The target is a LysM domain-containing protein from Bdelloidea.

Target sequence: MSQYVVKAGDNLWDIAEKLLGDGHRHEEIQRINNLTSADIRPGQILMIPGQGHGATNHVTTSHSNISHGNTSISKDEFDTALTSNNYPVQHRKYDYFIQSIDDASIATKSEAAMYLATLLHESSGLRVTKENPNSESNRAYGTYIGRGYIQLSSEANYRAASHDLGEDYVTYPDSVSQDPHAWNVSAWYWKNQVHQHVKNGFTATVTHGIRPLEPHIHERKIIYGNVCKAFHVHQQQ

Starting nanobody, numbered sequentially along the chain: DVQLQESGGGLVQAGGSLRLSCAASGSIDTDANKGWWRQAPGKEREFVARITSDGQTDLADSVKGRFTISIDSAENTLALQMNRLKPEDTAVYYCFAVVFNIYWGQGTQVTVSS

The predicted pose of the binder on its target:
């Protein structure tokens, strides 16, 4: 989180556009600063999200069984989550997955099951990290089609991820389709846009956090159920 | 939540023109990709046109040269100008907006008689 001193003629939209690259993010500035209106005055100090989301988690590729309350997931559980959904084992991705749980601030094994089930569905078992750019459904998104394990889509999301992760995914969007960016972006999106819906169950998590009007909700629930069994956790509807 | 409402549909003879409009509520849509999809009876939804916040456009091959997508700055609305209409253009036309997620309108019927 960074600080900005309001100047004469500033408004929240223009500040968000300049500093966050997206004027729509003025609502984030309002929330962080507990503003009840859009009125701001010269000399006022605003806390700005994106480049300073508090303490930065150190990103390492060390593998470990670090316990975060109820989020300890073994390699056997991870492998079973894939194979029970008829996906091949991904030998080189377990450590990335464990790190991504930490990066997403996922505090329970139950939420980790929702997270992995979503990634498995979006990426066909952690294998497909870029949508077909010529599909008609992706023409709405233009350059910023789905990439990464979570299928990050839209310019607004690419721009926000770039600011928050210190990357330039706007100029180099294909970076999102490659490790470690595919994991970093997945964790970032989950933490910022999906986590808030988890308490309302899996269906709400998907429809409010991932895809409104999801035509494949039944298919996602099957994957989620299999991941829950692999993780030895209760399935939440 | 973003709510979108189309208007301007109707019945027109082949070769004629229509102008569709789309208004948004509850959104800040100046930075969103916006556009139009259509669905003819018995067919899947088909992309028609998209305009980005910086004015770049993409149109389906079937409508290039006949349709123009634009932002009406006076009304702050999305528009689709449809010229030289053909019976094959008969469909329900839906506007959409992409901010973080994609949002759809309820649709407006366009019928092109031969």
């Amino acid at each position: 989180m960074s600080q900005y001193v309001v100047k004469a003629g500033d408004n929240l939209w223009d500040i968000a556009e300049k500093l966050l690259g997206d004027g729509h993010r003025h609502e984030e500035i309002q929330r962080i600063n507990n503003l009840t209106s859009a009125d701001i005055r010269p000399g006022q100090i605003l806390m700005i999200p994106g480049q300073g989301h508090g303490a930065t988690n150190h990103v390492t590729t060390s593998h470990s069984n670090i316990s975060h309350g109820n989020t300890s997931i073994s390699k056997d559980e991870f492998d079973t989550a894939l194979t029970s959904n008829n996906y091949p084992v991904q030998h080189r991705k377990y450590d990335y997955f464990i790190q991504s749980i930490d990066d997403a601030s996922i505090a329970t094994k139950s939420e980790a099951a929702m997270y992995l089930a979503t990634l498995l569905h979006e990426s066909s078992g952690l294998r497909v990290t870029k949508e077909n750019p010529n599909s008609e459904s992706n023409r709405a998104y233009g350059t910023y089609i789905g990439r990464g394990y979570i299928q990050l889509s839209s310019e607004a999301n690419y721009r926000a991820a770039s600011h928050d992760l210190g990357e330039d995914y706007v100029t180099y969007p294909d970076s999102v389709s490659q490790d470690p960016h595919a994991w970093n972006v997945s964790a970032w999106y989950w933490k910022n846009q999906v986590h808030q819906h988890v308490k309302n169950g899996f269906t709400a998590t998907v429809t409010h956090g991932i895809r409104p009007l999801e035509p494949h909700i039944h298919e996602r629930k099957i994957i989620y159920g299999n991941v829950c069994k692999a993780f030895h956790v209760h399935q939440q509807q | 939540d973003v709510q979108l409402q189309e208007s301007g549909g109707g019945l027109v003879q082949a070769g004629g023109s229509l102008r569709l409009s789309c208004a948004a509520s509850g959104s800040i849509d100046t930075d969103a990709n916006k556009g139009w999809w259509r669905q003819a009876p018995g067919k899947e939804r088909e992309f028609v046109a998209r305009i980005t916040s910086d004015g770049q456009t993409d149109l389906a091959d079937s409508v290039k040269g006949r349709f123009t997508i634009s932002i009406d700055s006076a009304e702050n609305t999305l528009a689709l100008q449809m010229n030289r209409l053909k019976p094959e253009d008969t469909a329900v036309y839906y506007c959409f907006a992409v901010v973080f997620n994609i949002y759809w309108g309820q649709g407006t019927q366009v019928t092109v008689s031969s």

All structures and binding effects here are predicted by computation rather than measured.

## Trial 1: D58A

What does D58A, in the binder's CDR2, do to the starting design?

Predicted affinity decreases sharply. D58 forms a salt bridge with target R139, which alanine cannot make, and the variant has no reliable binding pose. This charge pair appears to be an anchor.

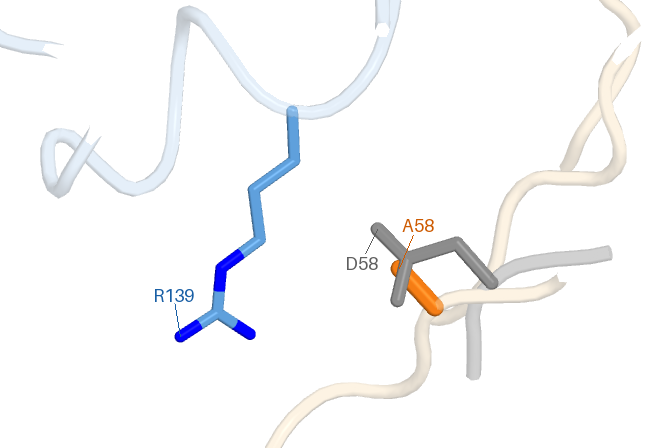
D58A beside target R139, with the old side chain gray, the new one orange and target residues blue. In every panel, a dashed line is a polar contact in that particular model; only those that persist from model to model count as bonds in the text.

## Trial 2: I28L/V98M

How does I28L/V98M, spanning CDR1 and CDR3, fare?

It is computed to be strongly unfavorable. I28 has no lasting contact, whereas V98 rests against target A140, Y141 and S154. Methionine may be too long there, but the variant cannot be placed confidently and neither change is tested alone.

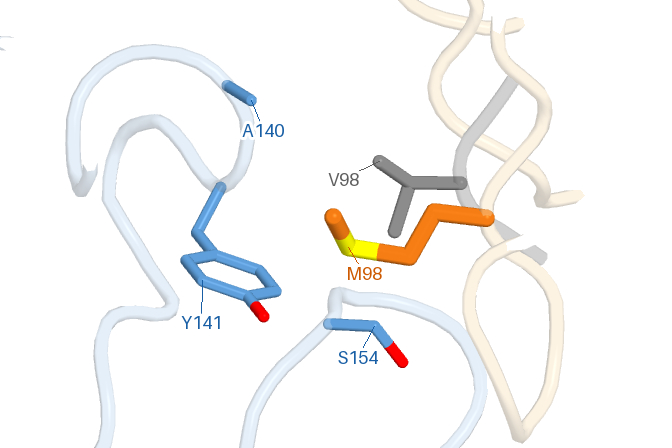
V98M with target A140, Y141 and S154.

## Trial 3: N33R/F100T

What follows from N33R/F100T, in the same two loops?

A large decrease in predicted affinity follows. Binder N33 hydrogen-bonds to the backbone of target A140 and Y141, while F100 lies against target A156 and N157. Arginine may crowd the first site and threonine underfill the second, though no dependable pose confirms either.

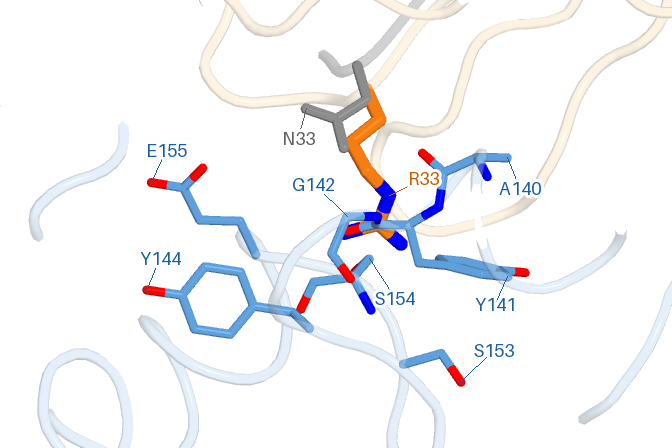
N33R, laid onto the earlier pose, near target A140, Y141 and E155.

## Trial 4: V99S/F100N

How does CDR3 respond to the polar pair V99S/F100N?

Predicted affinity decreases. V99 and F100 use their backbones to hydrogen-bond with target S154 and N157, respectively. Serine and asparagine could do likewise, yet the pose becomes uncertain, suggesting that nonpolar bulk matters too.

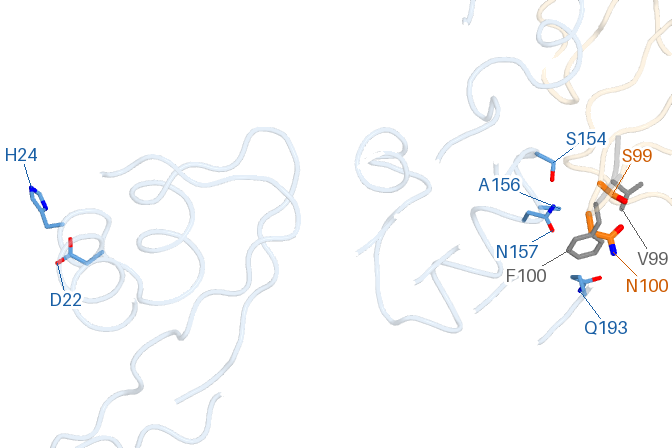
V99S/F100N near target S154, A156 and N157.

## Trial 5: V99Y

What about V99Y alone?

This is computed to be favorable, and Y99 enters the parent sequence. Both valine and tyrosine make the backbone hydrogen bond to target S154, so the contacts do not explain the gain.

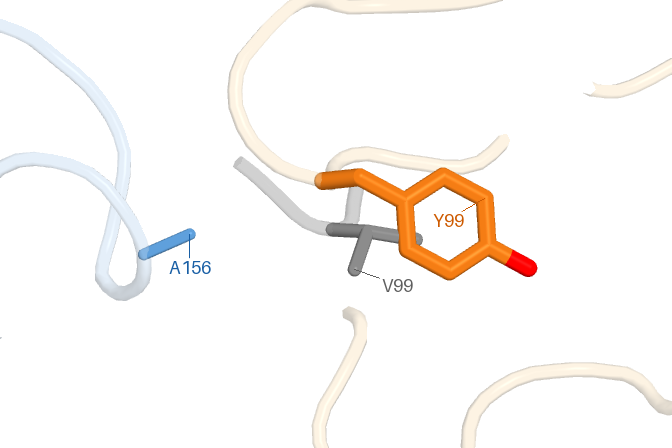
V99Y beside target A156, with the old binder laid onto the new pose.

## Trial 6: D31Y/Y99S

How does D31Y/Y99S compare with the new parent sequence?

Its predicted affinity is lower. In CDR1, D31 grazes target E155, while Y31 finds no stable partner. S99 keeps the backbone bond to target S154, but the pose shifts: binder N33 and V98 lose target A140, and binder I102 meets target Y141. Either change could be responsible.

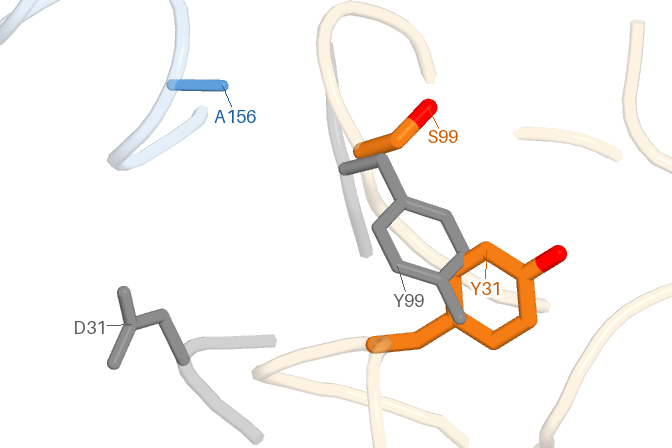
D31Y/Y99S with target A156.

## Trial 7: L59W/F100L

What happens with L59W/F100L, in CDR2 and CDR3?

Predicted affinity falls steeply, and no reliable pose emerges. L59 bonds to target R139 through its backbone, so tryptophan offers no obvious benefit. Leucine is hydrophobic but may not replace the flat ring against target A156 and N157. The two effects cannot be separated.

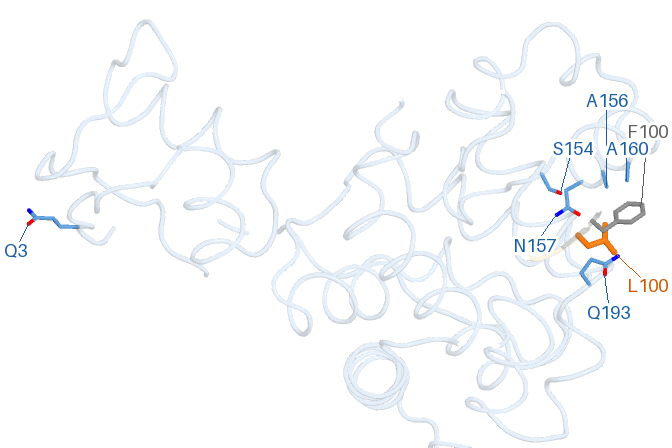
F100L near target A156, N157 and A160.

## Trial 8: N33Q/F96M

What is the effect of N33Q/F96M, in CDR1 and CDR3?

The pair is computed to be highly unfavorable. Both original residues engage target A140, binder N33 by hydrogen bonding and F96 by packing. More flexible side chains may hold this spot poorly, but the variant's placement is too uncertain to tell.

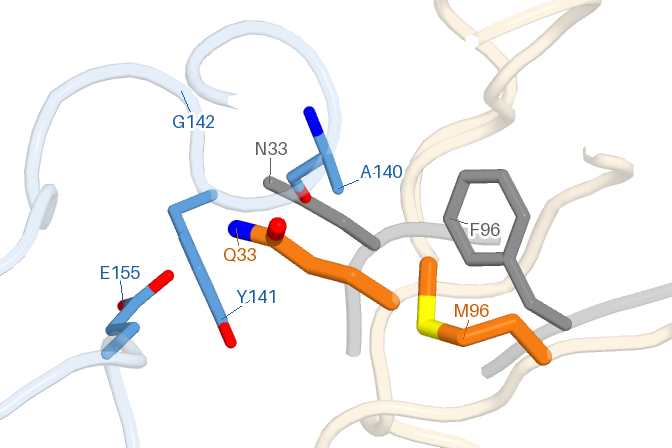
N33Q/F96M near target A140, Y141 and G142.

## Trial 9: D29S

Does D29S in CDR1 make a difference?

Predicted affinity is essentially unchanged, and the parent sequence keeps D29. Neither residue touches the target consistently, which probably explains the tolerance.

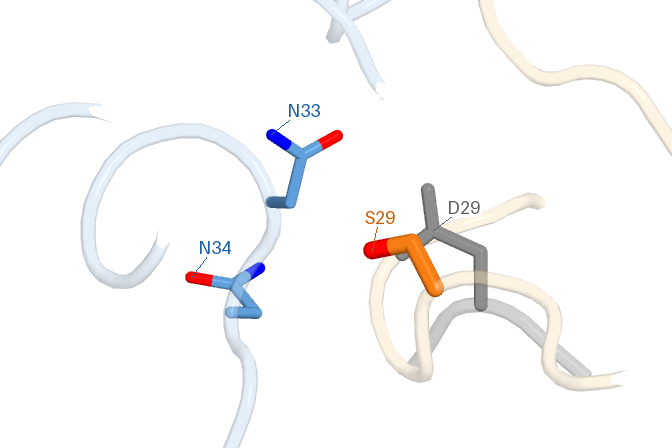
D29S with target N33 and N34, the old binder laid onto the new pose.

## Trial 10: T52S/V98I

What comes of T52S/V98I, in CDR2 and CDR3?

Predicted affinity increases, and both changes are carried forward. Position 52 has no persistent contact before or after, but neighboring S53 gains a hydrogen bond to target E155. I98 retains valine's contacts with target A140, Y141 and S154, perhaps filling the space more snugly. Either effect could contribute.

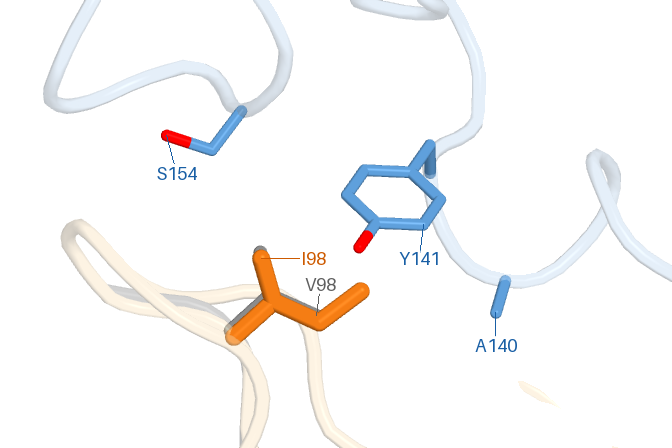
V98I with target A140, Y141 and S154.

## Trial 11: R50T/S53H

How does CDR2 take R50T/S53H?

The result is computed to be very unfavorable. R50 hydrogen-bonds to the backbone of target R139 and lies against A140 and G142; the shorter threonine keeps only A140. H53 merely brushes target E155, where serine makes a hydrogen bond. Binder N33 and F47 also lose their bonds to target Y141 and E136, respectively, suggesting that a wider network loosens.

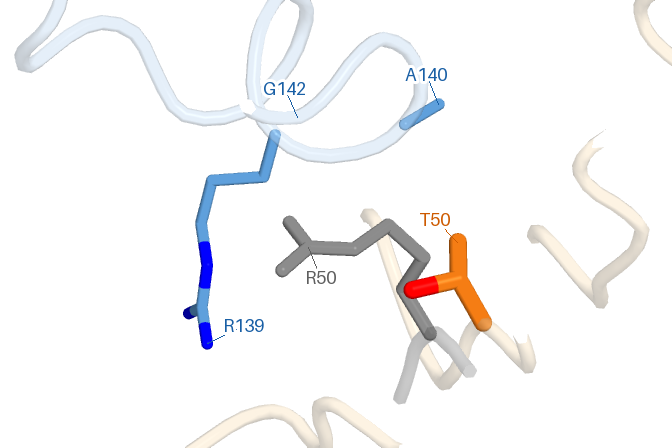
R50T with target R139, A140 and G142.

## Trial 12: D31F/A32D

What does D31F/A32D do in CDR1?

It increases predicted affinity, and both changes join the parent sequence. F31 gives up a faint contact with target E155. Unlike alanine, D32 engages the target, forming a salt bridge with R159 and a hydrogen bond to the A156 backbone. These plausibly outweigh its contact with the like-charged E155.

The pose also shifts: binder T30 meets target I45, and Y99 touches target A156 and hydrogen-bonds to target N33. Bonds from binder N33 to target A140 and binder S53 to target E155 are lost. Neither change can take sole credit.

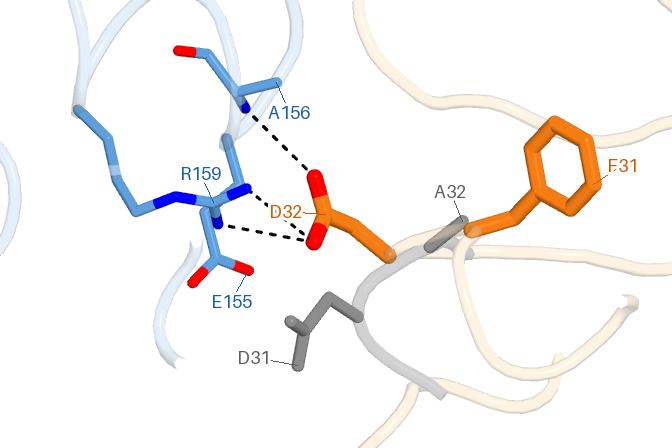
D31F/A32D with target E155, A156 and R159, the old binder laid onto the new pose.

## Trial 13: F100T

What does F100T do by itself?

Predicted affinity decreases. The ring now contacts target M1, Q3, M47, A156, N157 and A160. Threonine adds a hydrogen bond to Q3 but loses M1, A156, A160 and a backbone bond to target S154. Broad nonpolar coverage seems worth more than the new polar bond.

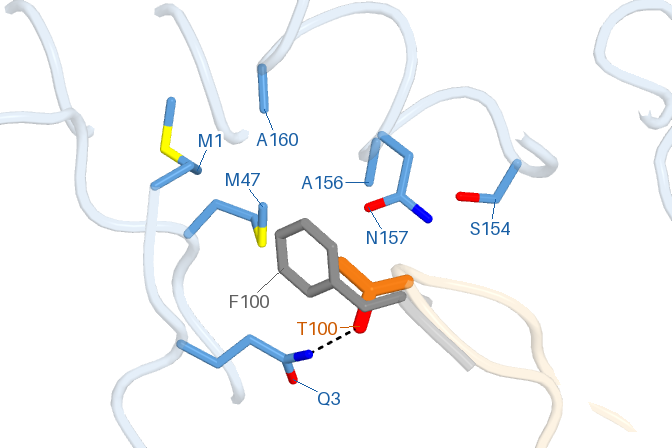
F100T among target M1, Q3, M47, A156, N157 and A160.

## Trial 14: I98Y

How does I98Y in CDR3 fare?

It is computed to be strongly unfavorable, leaving no trustworthy pose. Isoleucine fits against target A140, Y141 and S154, where tyrosine is probably too large.

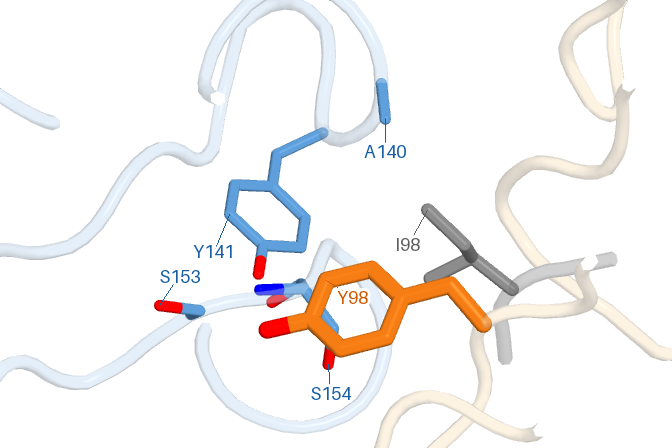
I98Y with target A140, Y141, S153 and S154.

## What the predictions favor

The best design comes from trial 12 and carries D31F/A32D/T52S/V98I/V99Y, with predicted affinity far above the start.

Final sequence: DVQLQESGGGLVQAGGSLRLSCAASGSIDTFDNKGWWRQAPGKEREFVARISSDGQTDLADSVKGRFTISIDSAENTLALQMNRLKPEDTAVYYCFAIYFNIYWGQGTQVTVSS

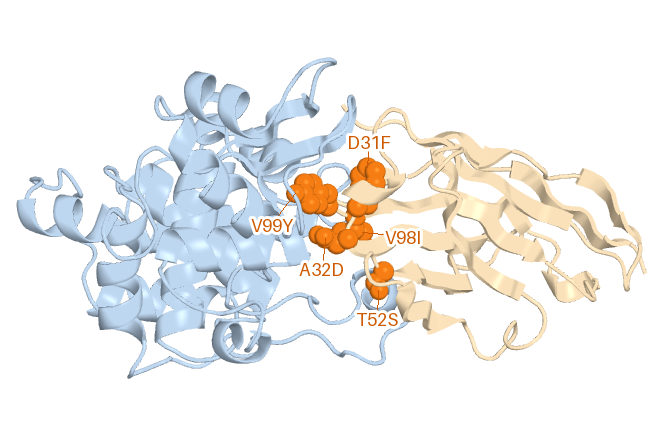
The final complex, with the target pale blue, the binder pale orange and side chains that differ from the start as orange spheres.

The modelled interface centers on target E136–G142 and S154–A160. Along the first stretch, the predictions favor an acidic D58 facing target R139, and probably a long, hydrogen-bonding R50. Framework W37 and F47, never varied, add aromatic packing, as does F96.

Between the stretches, binder position 98 appears to need a compact, branched hydrophobic residue, valine or isoleucine. Along the second, the predictions favor tyrosine at 99, phenylalanine at 100 and, in combination with F31, aspartate at 32 facing target R159.

They argue against removing the D58 side chain, putting a large ring at 98 or making 100 small and polar. Replacing binder N33, R50, S53, L59 or F96 also looks risky, though that evidence comes only from paired changes.